# Mutating a minibinder against a bacterial PAAR motif protein

The target is a bacterial PAAR motif protein, from a family known for capping the spike of the type VI secretion system. The site considered here comprises a short β-strand and nearby loops, and the binder is a 63-residue miniprotein.

Target sequence: MTGPIVHVGAAITCTHGGPVTVVPGSPRVLVSGMPVATMVDQFIVAGCVFQLVPPTPHPCVLIQWLTPATRVFANGAPVITQTSIGLGLAPDQAPQGPPIVASTQPRVLAQ

Starting binder: SDDDAEVKFKIVAKDKDGEEYTLEVIVTKKLAKKLKKFVKENDTDDADELFSKVLEFVGENEQ

Computed backbone of the complex, before any changes:
């Protein structure tokens, strides 16, 4: 599946709308002037307010990617695309549903 | 088919401090030949620009 490459400036949320911050591991491999995101980069969720059984907090705190690009690598790590599949993880490592890449850049695609 | 066989094509660039950056793409042997020519024709002083051009070229030619 081909999709636009995700970069650090991409608008990403967890399944509950918590904003995601990308910590790039390949800061000099760029698309649209911004570092690409890879499977091995940290995707940190801050501000997820999901509760399992209210008022028990169970927020997403990071993203774990499952299906990165298969053909494009930055410094040995596969890049993430808008079509990549992942899971938000709670602090107990429980899966919380998939992240959403709301926007990235439209020009550079990877499969 | 042999022409459909896939290879890992690696591009290496260094910045002024000598720090090495790599881009790797898995492409057919046919596309690797085109990509090798493309890299030679688009040799720039800006490694970031080169990587962006390579990624765009690969995306356009995977159809």
């Amino acid at each position: 599946m081909t999709g636009p490459i995700v970069h650090v400036g991409a608008a990403i949320t967890c399944t509950h709308g918590g904003p995601v911050t990308v910590v790039p591991g390949s800061p000099r491999v760029l698309v649209s002037g911004m570092p690409v995101a890879t499977m091995v980069d940290q995707f940190i969720v801050a501000g997820c307010v999901f509760q399992l059984v209210p008022p028990t907090p169970h927020p997403c705190v990071l993203i774990q990617w499952l299906t990165p690009a298969t053909r494009v690598f930055a410094n040995g790590a596969p890049v993430i695309t808008q079509t990549s599949i992942g899971l938000g993880l709670a602090p107990d490592q429980a899966p919380q549903g998939p992240p959403i890449v709301a926007s990235t850049q439209p020009r550079v695609l990877a499969q | 088919s042999d022409d459909d066989a896939e290879v890992k094509f690696k591009i290496v660039a260094k910045d002024k401090d000598g720090e090495e950056y790599t881009l790797e793409v898995i492409v057919t042997k046919k596309l690797a030949k085109k990509l090798k020519k493309f890299v030679k024709e688009n040799d720039t002083d800006d490694a970031d620009e080169l990587f962006s051009k390579v990624l765009e070229f690969v995306g356009e030619n995977e159809q």

All structures and binding outcomes here are computational estimates, and none has been measured. Mutations are always in the binder, and each design is built from and compared with the running best. At first, that is the starting binder, which has no reliable modelled position on the target.

## p.Ile26Glu, p.Leu55Met and p.Glu62Leu

With p.Ile26Glu in the second strand and p.Leu55Met and p.Glu62Leu in the second helix, predicted affinity falls. Neither this design nor its parent docks convincingly, so contacts cannot explain the difference. The starting binder stays.

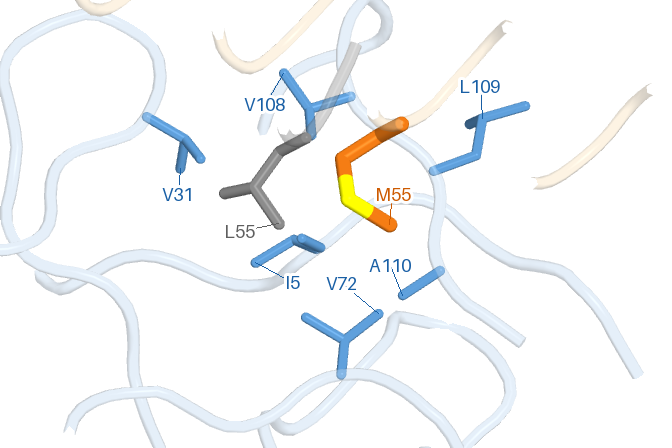
The p.Leu55Met mutation near target Ile5, Val31, Val72 and Val108, with the old side chain gray, the new one orange and target residues blue. These views use one predicted model apiece and draw its polar contacts as dashes; the discussion ignores those that don't recur across predictions.

## p.Lys8Phe and p.Gly59Ser

The design carrying p.Lys8Phe and p.Gly59Ser is predicted to bind better, and a defined interface appears. Phe8, in the first strand, only grazes target Phe73. Ser59, in the second helix, hydrogen-bonds to the backbone of target Arg107 and Leu109 and rests against Val108. Serine supplies a hydroxyl that glycine lacks, though this comparison cannot separate the mutations. Both enter the running best.

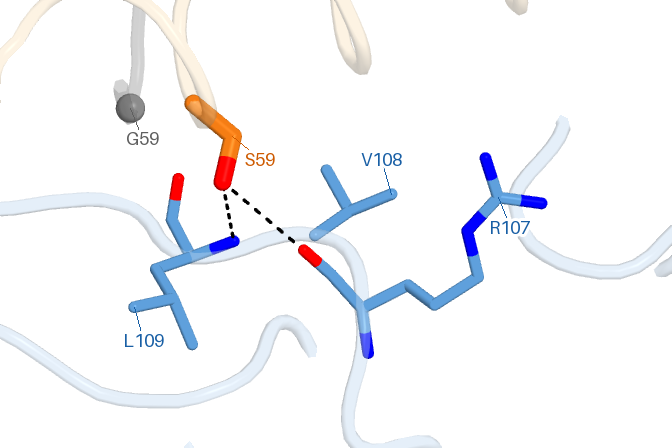
The p.Gly59Ser mutation beside target Arg107, Val108 and Leu109.

## p.Thr22Arg, p.Val25Leu and p.Glu56Gln

Combining p.Thr22Arg, p.Val25Leu and p.Glu56Gln lowers predicted affinity. In the second strand, Arg22 keeps the main-chain bonding to target Asn75 but loses threonine's side-chain hydrogen bond, while Leu25 meets target Val72 as valine did. Neutral Gln56 still touches target Arg107, without glutamate's salt bridge. The lost polar interactions may be responsible, and the mutations are dropped.

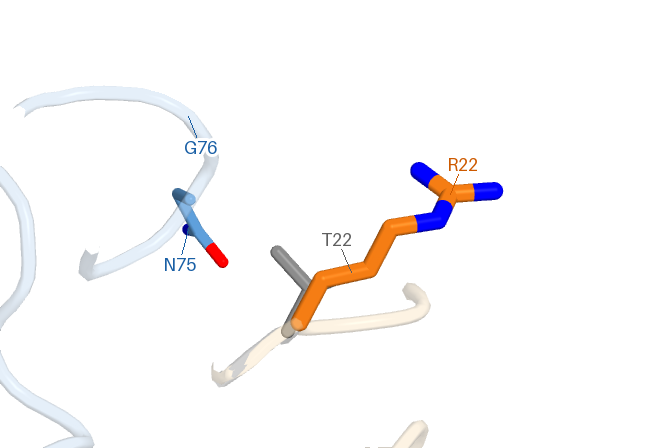
The p.Thr22Arg mutation beside target Asn75 and Gly76.

## p.Phe51Trp

With p.Phe51Trp, the binder is predicted to bind worse. Both rings lie against target Val29 from the second helix, and elsewhere binder Tyr21 loses contact with target Pro27. The larger indole may fit less comfortably, but the contacts give no clear cause. Phe51 stays.

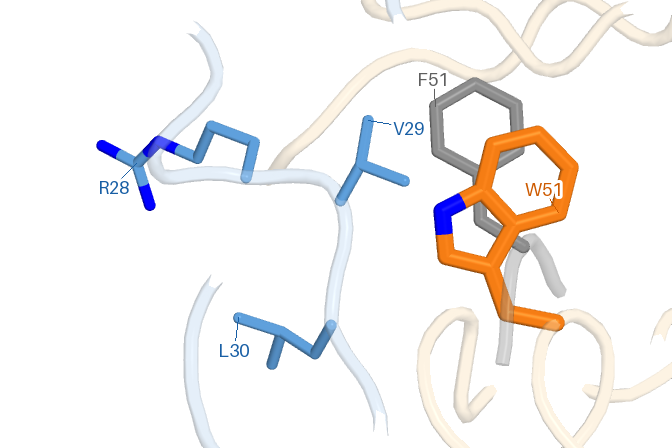
The p.Phe51Trp mutation beside target Arg28, Val29 and Leu30.

## p.Ser59Leu

Predicted affinity falls sharply with p.Ser59Leu, and the binder no longer has a dependable placement. Leucine cannot reproduce serine's side-chain hydrogen bonds to the backbone of target Arg107 and Leu109, and its bulk may crowd that loop. Ser59 is retained.

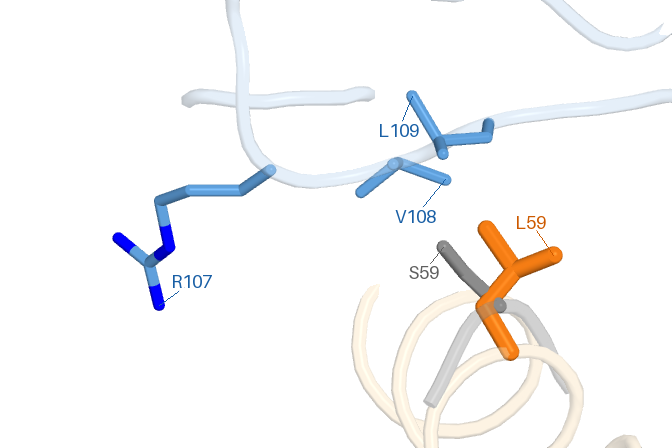
The p.Ser59Leu mutation beside target Arg107, Val108 and Leu109.

## p.Asp15Glu, p.Glu24Lys and p.Val25Pro

Together, p.Asp15Glu, p.Glu24Lys and p.Val25Pro are predicted to bind far worse, leaving the docking uncertain. In the running best, Asp15 forms a salt bridge with target Arg28, Glu24 pairs backbone to backbone with target Phe73, and Val25 contacts target Val72. Proline generally disrupts β-strands, making it a plausible but unproven culprit. None is kept.

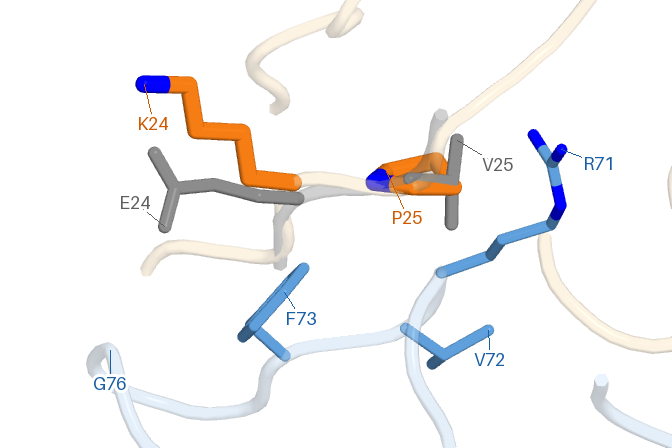
The p.Glu24Lys and p.Val25Pro mutations, overlaid on the earlier design's pose, near target Arg71, Val72 and Phe73.

## p.Asp15Glu, p.Leu55Met and p.Glu56Gln

The set p.Asp15Glu, p.Leu55Met and p.Glu56Gln brings a large fall in predicted affinity, with no trustworthy complex. It lengthens the acid paired with target Arg28, neutralizes the one paired with target Arg107, and replaces a leucine that skims a hydrophobic patch including target Val29, Val31 and Val108. Any of these could matter, and all are discarded.

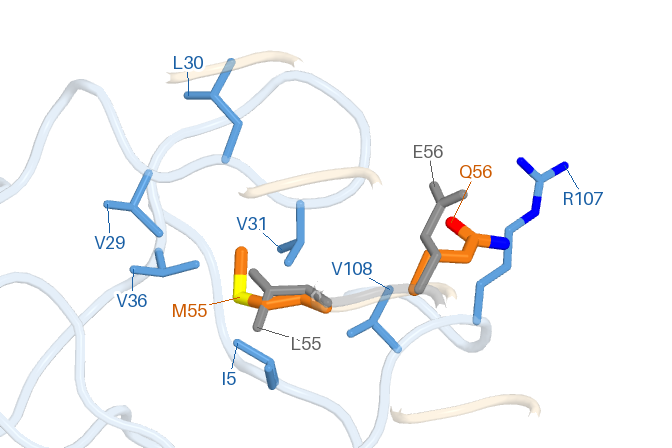
The p.Leu55Met and p.Glu56Gln mutations near target Val29, Val31, Arg107 and Val108.

## p.Glu24Leu

Predicted affinity is essentially unchanged by p.Glu24Leu. Like glutamate, leucine lies against target Phe73 and keeps the backbone pairing, which suggests that the charge is dispensable. Binder Thr22 loses its hydrogen bond to the backbone of target Asn75, with no evident net cost. The running best stands.

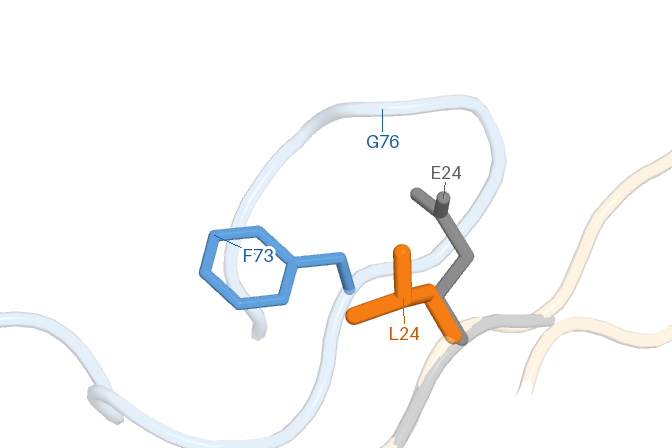
The p.Glu24Leu mutation beside target Phe73 and Gly76.

## p.Val25Ile, p.Phe51Leu and p.Leu55Asn

With p.Val25Ile, p.Phe51Leu and p.Leu55Asn, the design is predicted to bind much worse and cannot be placed reliably. The original residues all face hydrophobic target side chains, including Val72 and Val29. Removing a ring and introducing polar asparagine may weaken this greasy surface or the binder's own core. The set is rejected.

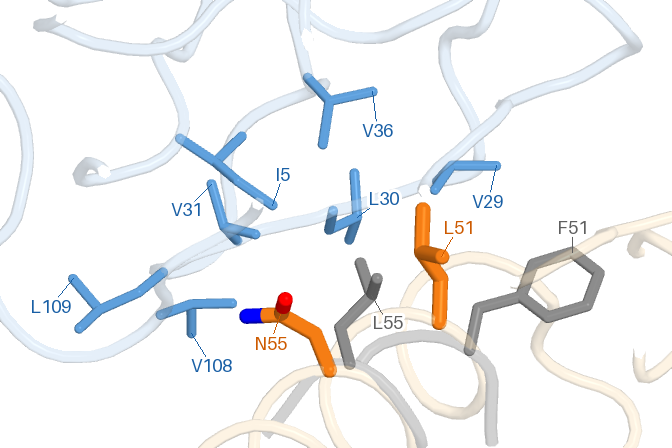
The p.Leu55Asn and p.Phe51Leu mutations, overlaid on the earlier design's pose, near target Val29, Leu30, Val31 and Val108.

## p.Glu24Met, p.Asp48Ser and p.Ser52Glu

Predicted affinity rises sharply with p.Glu24Met, p.Asp48Ser and p.Ser52Glu. Met24 preserves the contacts with target Phe73. In the second helix, Ser48 trades aspartate's salt bridge with target Arg28 for a hydrogen bond to that residue's backbone, and adds contact with Leu30.

Ser52 only brushed target Leu30, whereas the longer Glu52 lies along Leu30 and Val31 and hydrogen-bonds to the backbone of Ser32 and Gly33. Carboxylates suit exposed loop amides, so this is a plausible source of the gain, although no mutation is isolated. All three join the running best.

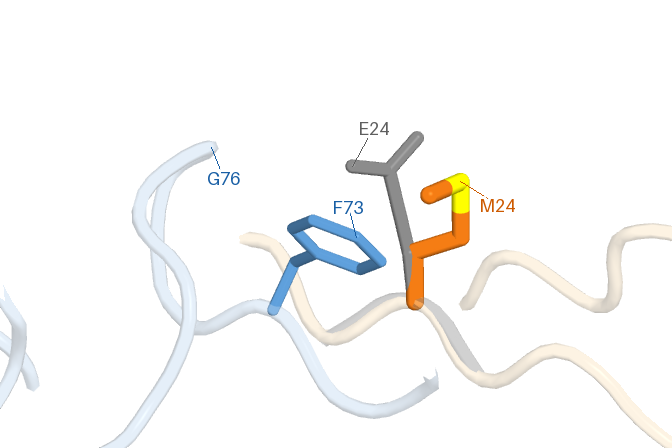
The p.Glu24Met mutation beside target Phe73 and Gly76.

## p.Phe51Leu and p.Glu52Lys

The pair p.Phe51Leu and p.Glu52Lys is predicted to bind far worse. Leu51 hardly reaches target Arg28 and Val29, against which phenylalanine rested. Lys52 keeps only a glancing contact with target Leu30, and its amine cannot accept hydrogen bonds from Ser32 and Gly33. Both changes appear to loosen the helix's grip, and neither is kept.

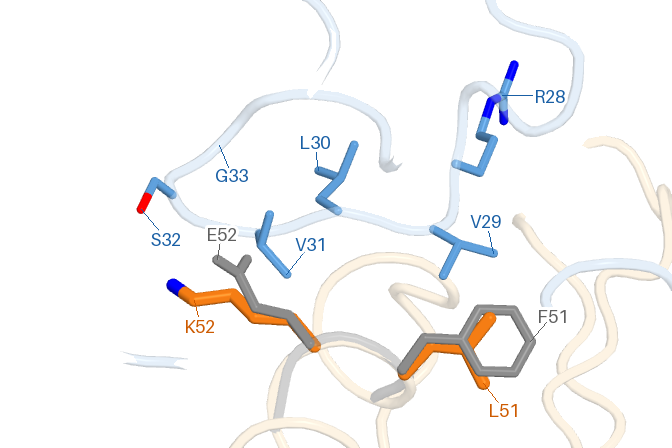
The p.Glu52Lys and p.Phe51Leu mutations beside the target loop from Arg28 to Gly33.

## p.Met24Ile and p.Val25Glu

Introducing p.Met24Ile and p.Val25Glu cuts predicted affinity steeply, and the modelled placement becomes unreliable. Met24 paired with target Phe73, and Val25 sat against target Val72. Since position 24 has accepted varied side chains, a charge facing hydrophobic Val72 is the likelier problem, though isoleucine is untested alone. The running best is unchanged.

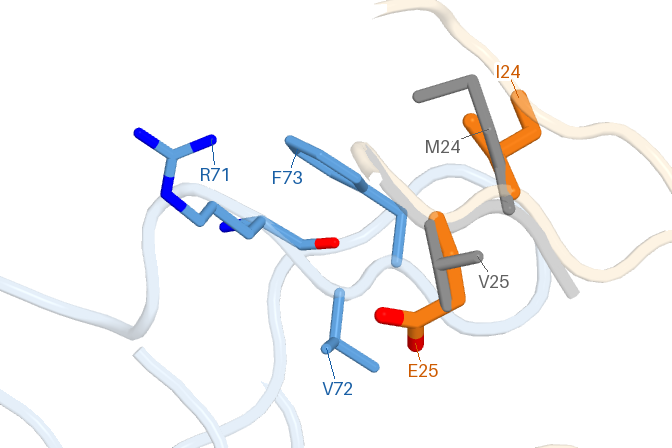
The p.Met24Ile and p.Val25Glu mutations, overlaid on the earlier design's pose, near target Arg71, Val72 and Phe73.

## p.Ser59Gly

The reversion p.Ser59Gly produces a large drop in predicted affinity. The hydrogen bonds to target Arg107 and Leu109 vanish, as does the contact with Val108, leaving only a faint touch on Leu109. Glycine also tends to destabilize helices. This single change isolates the value of Ser59, which stays.

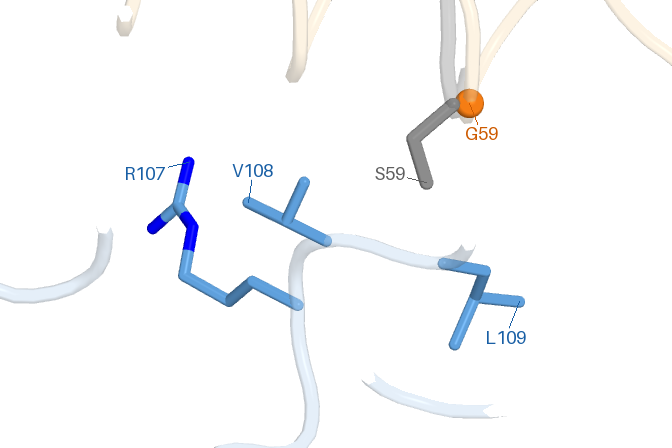
The p.Ser59Gly mutation beside target Arg107, Val108 and Leu109.

## p.Ile26Phe, p.Glu52Phe and p.Leu55Met

A design with p.Ile26Phe, p.Glu52Phe and p.Leu55Met is predicted to bind much worse. Phe26 keeps the backbone pairing with target Arg71 but loses isoleucine's contact with Phe73. Phe52 meets target Val31, Arg107 and Val108 while giving up the hydrogen bonds to Ser32 and Gly33, and Met55 settles against target Val29. The salt bridge from binder Asp15 to target Arg28 also disappears. The new packing apparently cannot repay these losses, so the set is dropped.

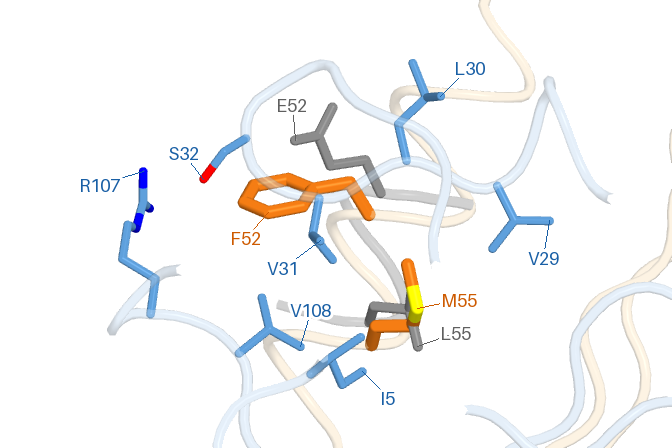
The p.Glu52Phe and p.Leu55Met mutations near target Val29, Val31, Arg107 and Val108.

## p.Glu6Gln and p.Leu23Ile

With p.Glu6Gln and p.Leu23Ile, predicted affinity holds about level. Gln6 replaces a salt bridge to target Arg71 with a hydrogen bond, while Ile23 makes firmer contact with target Val29 than leucine did. Binder Tyr21 loses contact with target Pro27. These effects may be small or may cancel, and neither mutation is adopted.

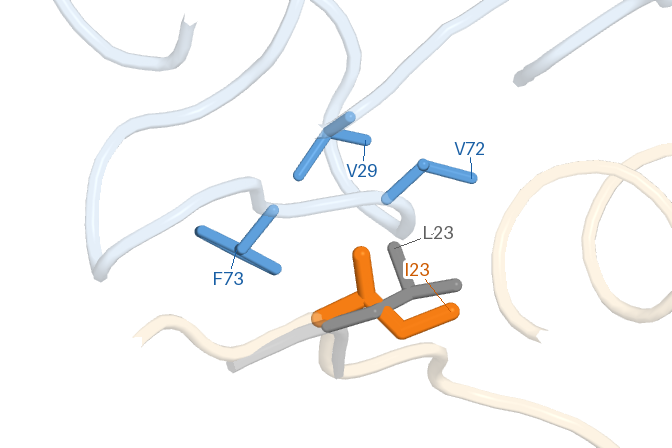
The p.Leu23Ile mutation near target Val29, Val72 and Phe73.

## p.Ser59Arg

Predicted affinity falls steeply with p.Ser59Arg. Arginine touches target Leu109 but loses serine's backbone hydrogen bonds and its contact with Val108, even as binder Leu55 gains contact there. Together with leucine and glycine, this suggests that the loop needs a small hydrogen-bonding side chain at close range. Ser59 remains.

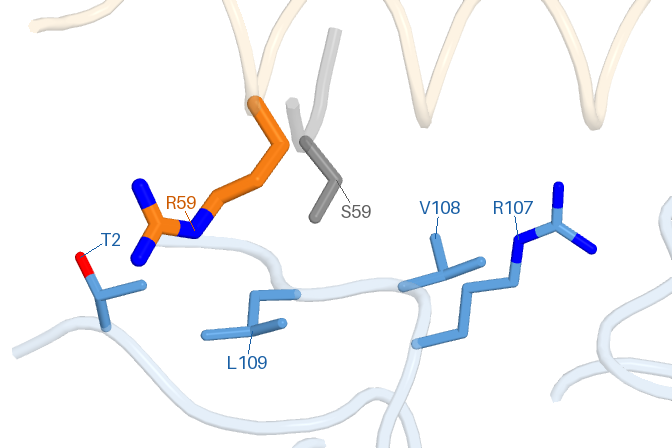
The p.Ser59Arg mutation near target Thr2, Arg107, Val108 and Leu109.

## p.Tyr21Gln

With p.Tyr21Gln, the binder is predicted to bind far better. Tyrosine lay against target Pro27 and Arg28. Glutamine, at this second-strand position, keeps the Arg28 contact and adds a hydrogen bond to target Asn75, while binder Asp17 gains a salt bridge with Arg28. The slimmer amide may let these polar groups settle together. The mutation is carried forward.

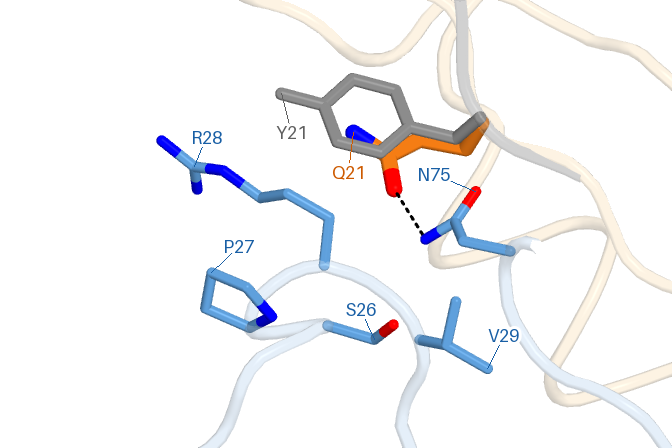
The p.Tyr21Gln mutation near target Pro27, Arg28 and Asn75.

## The resulting binder

The overall best design carries p.Lys8Phe, p.Tyr21Gln, p.Glu24Met, p.Asp48Ser, p.Ser52Glu and p.Gly59Ser. It is predicted to bind far better than the starting binder, with a confidently modelled interface.

Final binder: SDDDAEVFFKIVAKDKDGEEQTLMVIVTKKLAKKLKKFVKENDTDDASELFEKVLEFVSENEQ

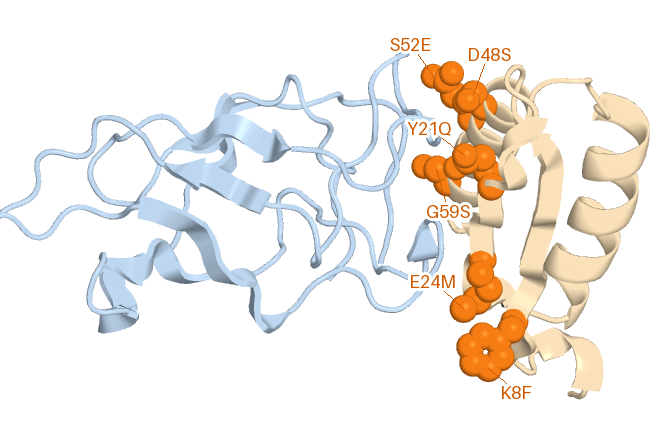
The whole final complex, with the target pale blue, the binder pale orange and side chains that differ from the start as orange spheres.

## What this target wants from a binder

The predictions favor a strand whose backbone, at binder positions 22, 24 and 26, pairs with target Asn75, Phe73 and Arg71. Position 24 tolerates varied side chains, while hydrophobic Val25 covers target Val72. Glutamine is preferred to tyrosine at position 21, where it reaches target Asn75. Acidic Asp15 and Asp17 complement target Arg28, although binder Lys16 puts a like charge nearby. The charge on Glu6, opposite target Arg71, seems less important.

On the helix, the predictions favor Phe51 against target Val29 and polar side chains that reach exposed loop backbone: Ser48 at target Arg28, Glu52 at Ser32 and Gly33, and Ser59 at Arg107 and Leu109.

The clearest things to avoid, each tested alone, are glycine, leucine or arginine at position 59 and tryptophan at 51. The models also disfavor proline or glutamate at 25, leucine at 51, lysine or phenylalanine at 52, methionine or asparagine at 55 and glutamine at 56, though that evidence comes only from combined mutations.